The surface that the binder covered lay mainly along a helix near the N-terminus of a DUF6900 domain-containing protein from Planctomycetota, and extended onto the preceding loop and neighbouring helices. It combined a strip of hydrophobic side chains with a run of acidic ones. The binder was a helical miniprotein of 89 residues. All structures and binding outcomes described here were computed rather than measured.

Target sequence: MMSIDKNLITHFDYAEEAEAAQRAGAWPQAAALWRRAADVLRASARQSPETFDLYAKYQAAGEACDAKHRVERIVEDIAKTRLDIPTLRTRKSDRLDFHELSVWILKEALLAAYEAGRDEAH

Starting binder sequence: GKSEKEKELEEEEFMVPVRKQKALALKENIELIKENPDFLKELQKDAEEDEDVKRMVEIIEKYMGKEEKIDEILEELEEIGKEIEKELQ

Co-folded model of the target and the binder:
């Protein structure tokens, strides 16, 4: 007797939610949602070469989101430690978002970011 | 580096099939439930202890009785898919 696969729809819905989080720049949330989609898909009763390929794509999407988050953390850390800027996100205030910087500490921060990018690429 | 247009196209190339398969699966599940309403009752019972099943039931209940909206979604996705194929040629 044919039965409804309890998880057939749900992994697609998690993937859609992950894409929405990704478009919003919420990288850790998006990564978790991609991995949830993969987990639910893996639990699905309908297994095929296509579901294996989709599982791999969900996992890769989650890893890409982790990589994006890592880049954001590195850049935020450089701003915090070298420029004394607590966050690079706008706080919607000129007083909070505008910072006076000497050209020499700005150059130092830019070089640090360039070196961080080189190290990541190897 | 990929351009912003190339990144958007790649995302659509991946997500359009995902959304299409979701819509087709939803349509299939609703048809099965119409033929045997006990399937929905079983899912609703399981949803009490399984959030993944609860999410599935909520989606099914949203579209039960509104199946023409599923067909509209599938038609829109077909058109988007054709546009993506043209841009990849």
């Amino acid at each position: 007797m044919m039965s409804i696969d309890k998880n057939l729809i749900t992994h697609f819905d998690y993937a859609e939610e992950a894409e929405a989080a990704q478009r919003a720049g919420a990288w850790p949330q998006a990564a978790a949602l991609w991995r949830r989609a993969a987990d639910v898909l893996r639990a699905s009763a309908r297994q095929s070469p296509e579901t294996f390929d989709l599982y791999a794509k969900y996992q890769a999407a989650g890893e890409a989101c982790d990589a994006k988050h890592r880049v954001e953390r590195i850049v935020e850390d450089i701003a915090k430690t070298r420029l004394d800027i607590p966050t690079l996100r706008t706080r919607k205030s000129d007083r909070l978002d505008f910072h006076e910087l000497s050209v020499w500490i700005l150059k130092e921060a830019l070089l640090a970011a360039y070196e961080a990018g080189r190290d990541e690429a190897h | 580096g990929k351009s912003e247009k190339e990144k958007e196209l790649e995302e659509e190339e991946f997500m359009v099939p995902v959304r299409k398969q979701k819509a087709l699966a939803l349509k299939e599940n609703i048809e099965l439930i119409k033929e045997n309403p006990d399937f929905l009752k079983e899912l609703q019972k399981d949803a009490e202890e399984d959030e993944d099943v609860k999410r599935m039931v909520e989606i099914i209940e949203k579209y039960m009785g509104k199946e023409e909206k599923i067909d509209e979604i599938l038609e829109e996705l077909e058109e988007i898919g054709k546009e993506i194929e043209k841009e990849l040629q």

In the starting model, the binder's first helix set Phe14 among target Trp34, Leu54, Lys57 and Tyr58, and presented Arg19 and Lys22 to the acidic run. Its second helix lay against target Ile4 and Lys6 in the loop, and its third met target Ile9, Thr10, Asp13 and Tyr14. Each round made substitutions in the best binder so far, the incumbent, and was judged against it.

In the first round, K22V and E28W, swapped into the incumbent's first helix, severely impaired predicted binding. Binder Lys22 had laid its hydrocarbon stem across target Ile9 and Phe12 and formed salt bridges with Asp13 and Glu16, while binder Glu28 had paired with target Arg46. Neither replacement could supply the charge, although the variant could not be placed reliably enough to read its contacts.

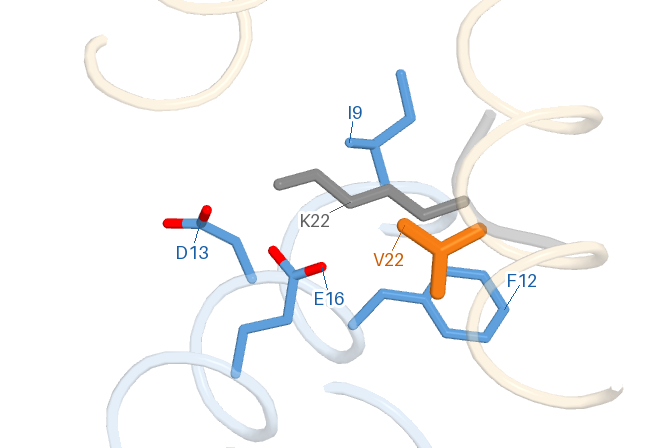
K22V is overlaid on the earlier pose, with the old side chain in gray, the new one in orange and target Ile9, Phe12, Asp13 and Glu16 in blue. In every panel, a dashed line is a polar contact in that particular model; the text counts only contacts that most of the models share.

The E28K and R55A form of the binder was predicted to grip the target far less tightly. No dependable complex emerged. Arg55, on the binder's third helix, had rested on target Thr10 and Tyr14 and bridged to Asp13 and Glu17, which alanine could not do. Lysine at binder position 28 may also have repelled target Arg46.

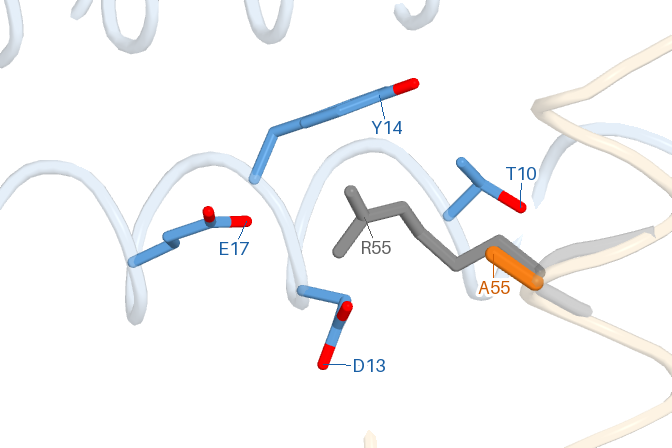
R55A is overlaid on the earlier pose beside target Thr10, Asp13, Tyr14 and Glu17.

The M15V variant's computed affinity was lower than the incumbent's. Met15, on the binder's first helix, had lain against target Glu16 and Glu19, whereas valine reached only Glu19. A long, flexible side chain probably fitted along these glutamate stems better than a short, branched one, which is also less suited to a helix.

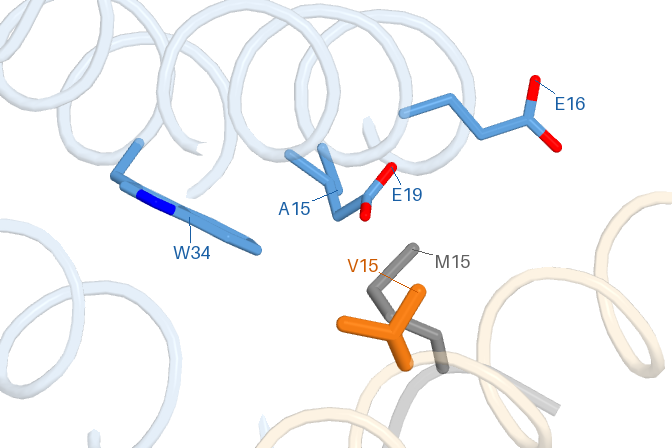
M15V is shown with target Ala15, Glu16, Glu19 and Trp34.

According to the prediction, M15K with I59V made the binder much worse at holding the target. Lysine might have been expected to suit the glutamates beside binder Met15, while valine shortened third-helix Ile59, which had touched target Ile9 and Asp13. The bound arrangement was too uncertain to show which change did the harm.

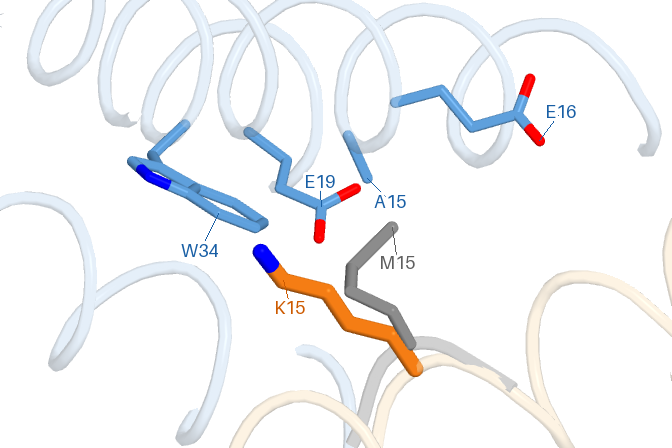
M15K is overlaid on the earlier pose near target Ala15, Glu16, Glu19 and Trp34.

Introduced together in the fifth round, F39M and D52L weakened modelled binding. Methionine on the second helix kept the phenylalanine's contact with target Ile4. On the third helix, binder Asp52 had made a backbone hydrogen bond to target Thr10, a hydrogen bond to Tyr14 and a salt bridge with Arg36. Leucine instead lay against target Lys6, Thr10, Tyr14 and Val40, packing that apparently did not repay the lost polar bonds.

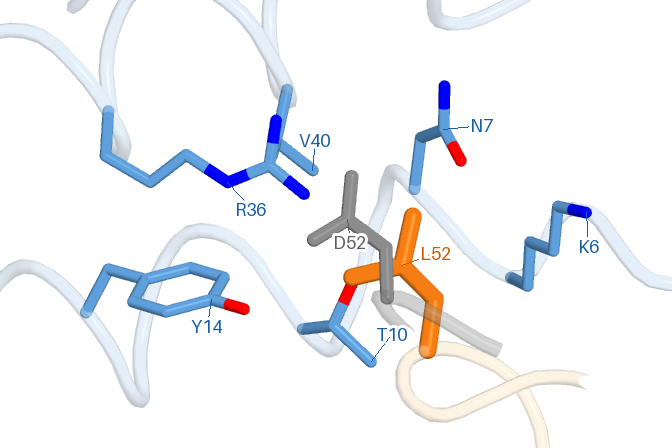
D52L is shown among target Lys6, Asn7, Thr10, Tyr14, Arg36 and Val40.

The binder carrying E28I and L43I was expected to grip about as tightly as the incumbent, which was retained. Binder Glu28 gave up its salt bridge with target Arg46, second-helix Leu43 gave up its contacts with target Ile4 and Lys6, and neither isoleucine found a lasting partner. These interactions therefore seemed dispensable, which cast suspicion on K22V and R55A in the earlier pairs.

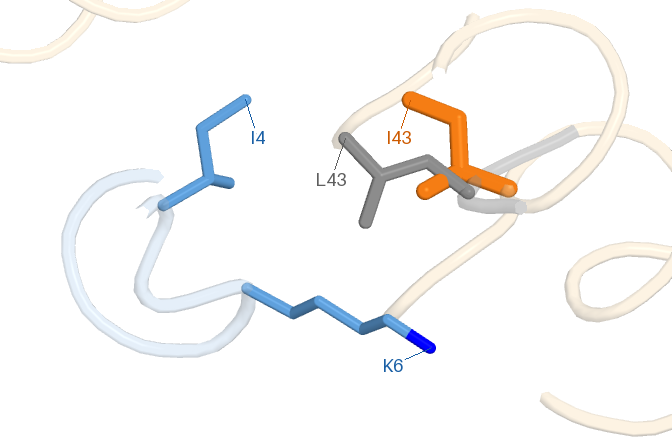
L43I is shown beside target Ile4 and Lys6.

With R55L and M56Q, predicted affinity fell far below that of the incumbent. Leucine could not reproduce the salt bridges of binder Arg55, and glutamine put a polar amide where its neighbour Met56 had fitted against target Lys6 and Ile9. Either could have unseated the third helix, but the model offered no trustworthy placement to examine.

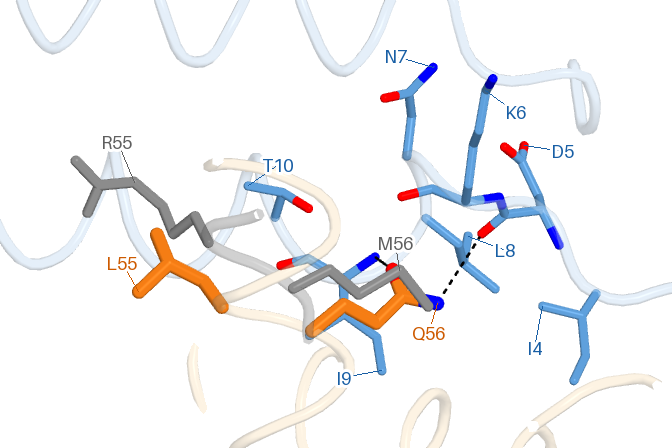
R55L and M56Q are shown with the target segment from Ile4 to Thr10.

In the eighth round, the calculation indicated that K22S made the binder far worse at holding the target. Again the complex was poorly defined, this time after a single substitution. Serine is too short to cover target Ile9 and Phe12 and has no charge to offer Asp13 and Glu16, so the lysine's value plausibly came from serving both kinds of surface at once.

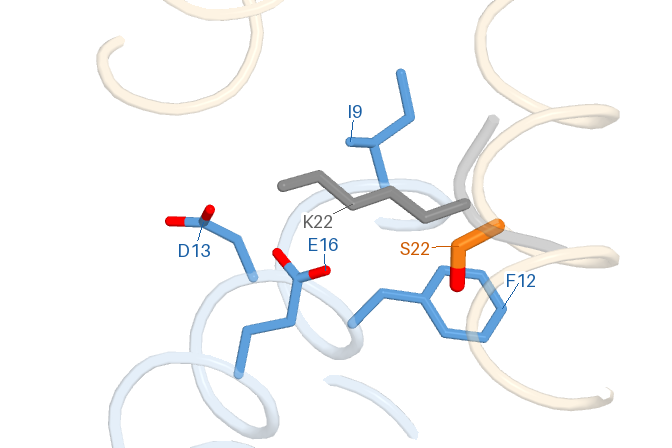
K22S is overlaid on the earlier pose with target Ile9, Phe12, Asp13 and Glu16.

Placed in the incumbent, N29W and D46L left predicted binding essentially unaltered and were not kept. First-helix Asn29 had only grazed target Ile4 and Ile9, whereas tryptophan settled against Met2 and Ile9. Meanwhile, second-helix Asp46 lost its salt bridge with target Lys6 on becoming leucine, and binder Ile33 and Phe39 drew away from target Ile4. Gains and losses may have cancelled.

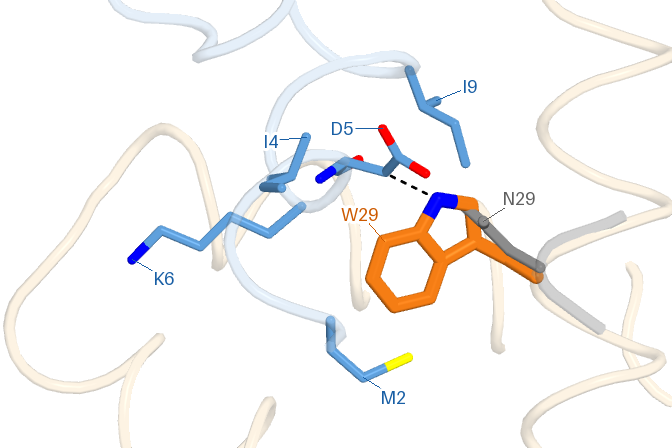
N29W is shown with target Met2, Ile4, Asp5, Lys6 and Ile9.

The E11L form of the binder gripped the target more tightly in the model and became the incumbent. Glu11, early in the binder's first helix, had merely brushed target Gln22, but leucine lay against Glu19 and Arg23. It probably made use of their aliphatic stems, and it also removed a negative charge from the edge of an acidic surface.

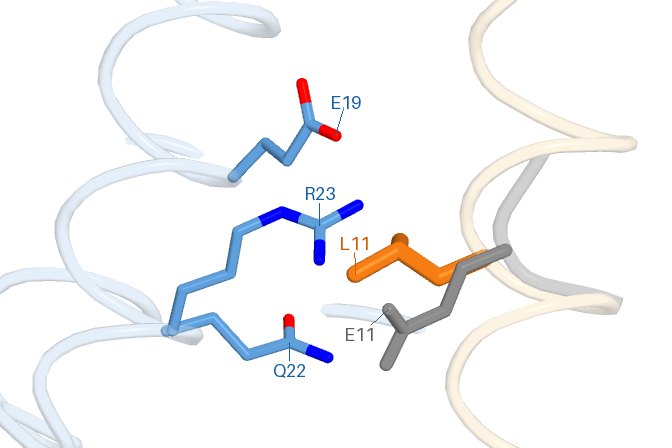
E11L is shown beside target Glu19, Gln22 and Arg23.

Compared with this new incumbent, the L26M variant had a much lower computed affinity. Both side chains reached target Ile9 from the first helix, but contacts lapsed elsewhere: binder Phe14 with target Leu54, binder Arg19 with the stem of target Glu16, and binder Lys22 with target Ile9. Methionine may have shifted the helix, although these changes did not explain the size of the loss.

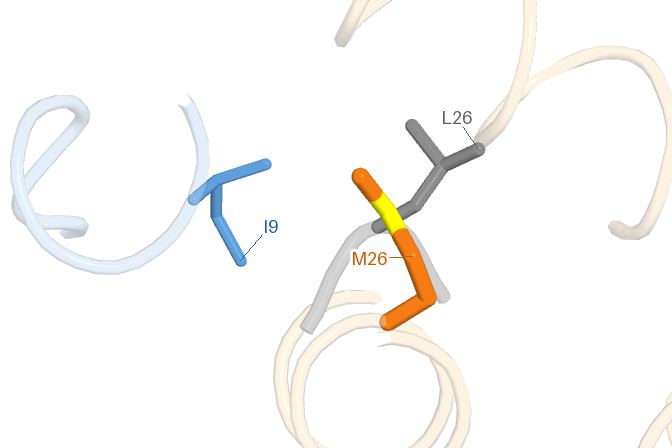
L26M is shown against target Ile9.

By the twelfth round's prediction, L32V and R55D made the binder worse at holding the target. Valine, late in the first helix, preserved the leucine's contacts with target Met2 and Ile4. Aspartate abandoned the arginine's salt bridges and brought a negative charge close to target Asp13, making it the likelier cause. Binder Phe14 also lost touch with target Leu54 and Tyr58.

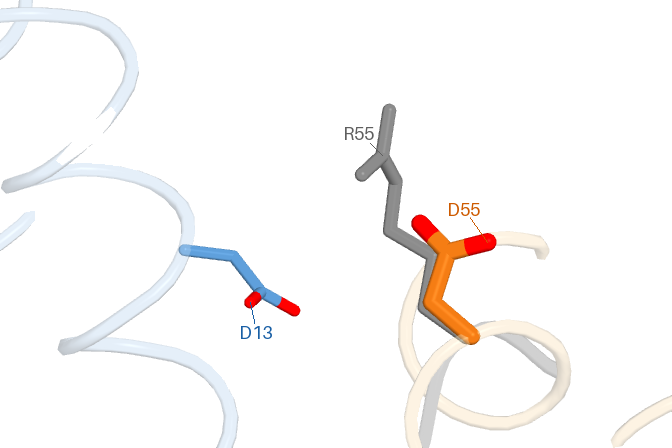
R55D is shown near target Asp13, with the earlier binder overlaid on the new pose.

Swapped into the incumbent, M15F and N29M greatly impaired computed binding. Binder Met15 had touched target Ala15, Glu16 and Glu19, whereas phenylalanine met Glu19 and Trp34. Methionine at position 29 added target Ile4 and Leu8 to an existing contact with Ile9. Yet binder Phe14 lost target Leu54 and Tyr58, and binder Leu11 lost target Glu19, perhaps because the new ring disturbed its neighbours.

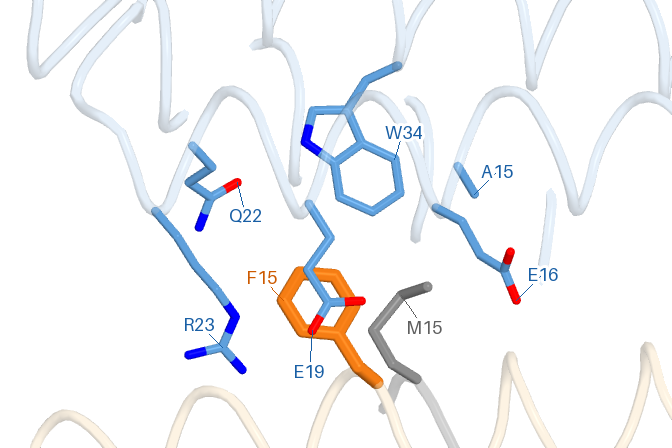
M15F is shown among target Ala15, Glu16, Glu19, Gln22, Arg23 and Trp34.

The F14L and L32I form was predicted to grip less tightly. Isoleucine kept position 32 against target Met2 and Ile4, but leucine at position 14 retained only target Trp34 and Lys57, letting go of Leu54 and Tyr58. The broader aromatic ring presumably filled this site more completely, though the substitution was not tested alone.

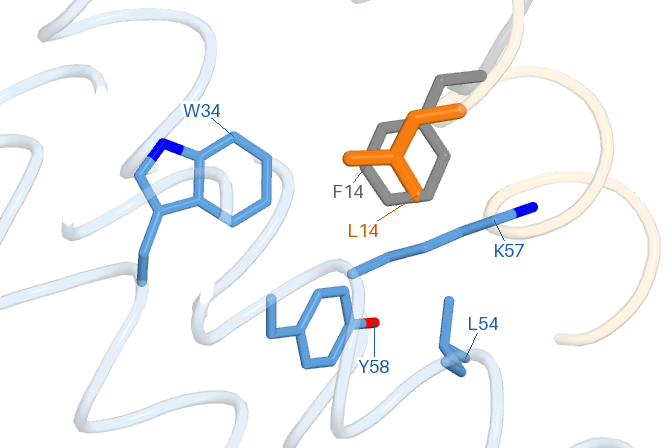
F14L is shown with target Trp34, Leu54, Lys57 and Tyr58.

For E8R with A25L, both in the first helix, modelled affinity was lower than the incumbent's. Binder Glu8 had paired with target Arg23, and arginine set like charges together there, although binder Glu12 took up the salt bridge. Leucine extended the alanine's contact with target Leu8 to Ile9, but binder Lys22 and Leu26 lost their own hold on that isoleucine. Repulsion and crowding were both plausible causes.

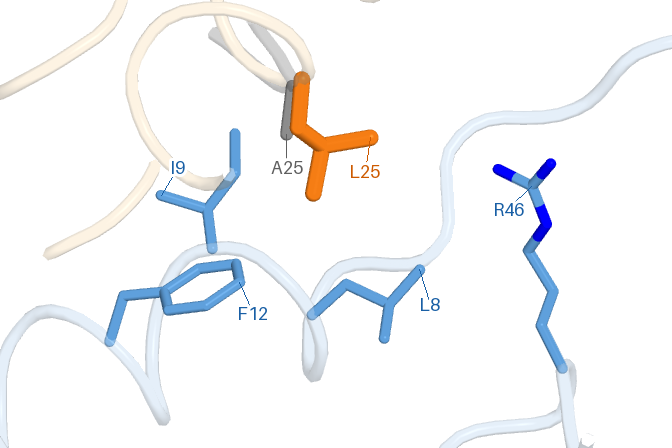
A25L is shown with target Leu8, Ile9, Phe12 and Arg46.

According to the model, M15L and L32E left the binder far worse at holding the target. Like phenylalanine before it, leucine at position 15 exchanged target Ala15 and Glu16 for Trp34 while keeping Glu19. Glutamate at position 32 lost target Met2 and placed a charge against hydrophobic Ile4, so both substitutions may have contributed.

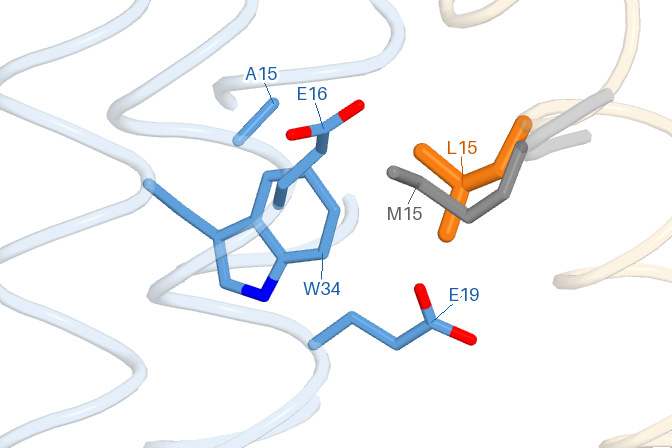
M15L is shown beside target Ala15, Glu16, Glu19 and Trp34.

Brought into the incumbent together, P17F and Q21N boosted predicted binding and were carried forward. Binder Pro17 had made no consistent contact, whereas phenylalanine reached target Leu54, and asparagine kept the glutamine's contact with target Phe12. Binder Glu4 gained a salt bridge with target Lys68, and binder Lys7 no longer sat near that like charge, though binder Leu11 and Met15 lost target Glu19 and Ala15 respectively. Added hydrophobic packing and the removal of a proline from the first helix were attractive explanations, but neither substitution was isolated.

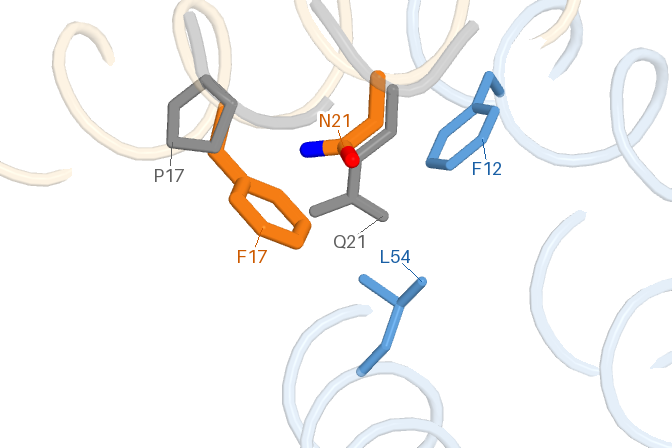
P17F and Q21N are shown with target Phe12 and Leu54.

The R19F form of that binder was computed to grip the target less tightly. Phenylalanine still lay against target Glu16 but could not keep the arginine's salt bridges to Glu16 and Glu19, and the pairing of binder Glu8 with target Arg23 also lapsed. Packing alone seemed a poor replacement for positive charge on this part of the first helix.

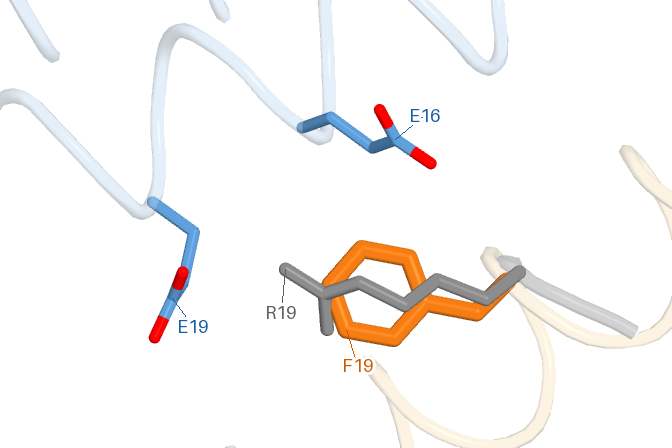
R19F is shown beside target Glu16 and Glu19.

The best design overall thus carried E11L, P17F and Q21N. It was predicted to bind far better than the starting design, and its interface was modelled with confidence.

Final binder sequence: GKSEKEKELELEEFMVFVRKNKALALKENIELIKENPDFLKELQKDAEEDEDVKRMVEIIEKYMGKEEKIDEILEELEEIGKEIEKELQ

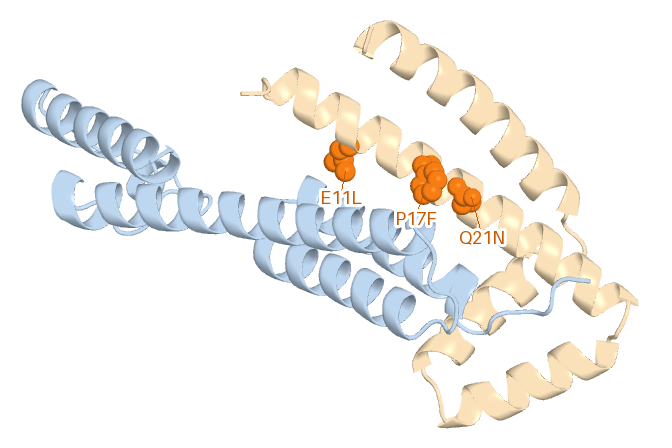
The whole final complex is shown with the target in pale blue, the binder in pale orange and the side chains introduced by E11L, P17F and Q21N as orange spheres.

Taken together, the predictions favoured long, positively charged side chains at binder positions 19, 22 and 55, facing target Asp13, Glu16, Glu17 and Glu19, and an aspartate at position 52 for target Thr10, Tyr14 and Arg36. For packing they favoured phenylalanine at position 14 in the site around target Trp34 and Leu54, methionine at 15 along the glutamate stems, and leucine at 26 against target Ile9. They also preferred binder Phe17 with Asn21, and leucine over glutamate at position 11, although that leucine kept no steady contact in the final model. The evidence was most direct at positions 11, 15, 19, 22 and 26, which were each changed alone, while the salt bridges from positions 28 and 46 appeared expendable. The changes to avoid, on these predictions, were removing or reversing positive charge over the acidic run, setting polar groups against the hydrophobic strip, and adding bulk that gained local contacts at its neighbours' expense.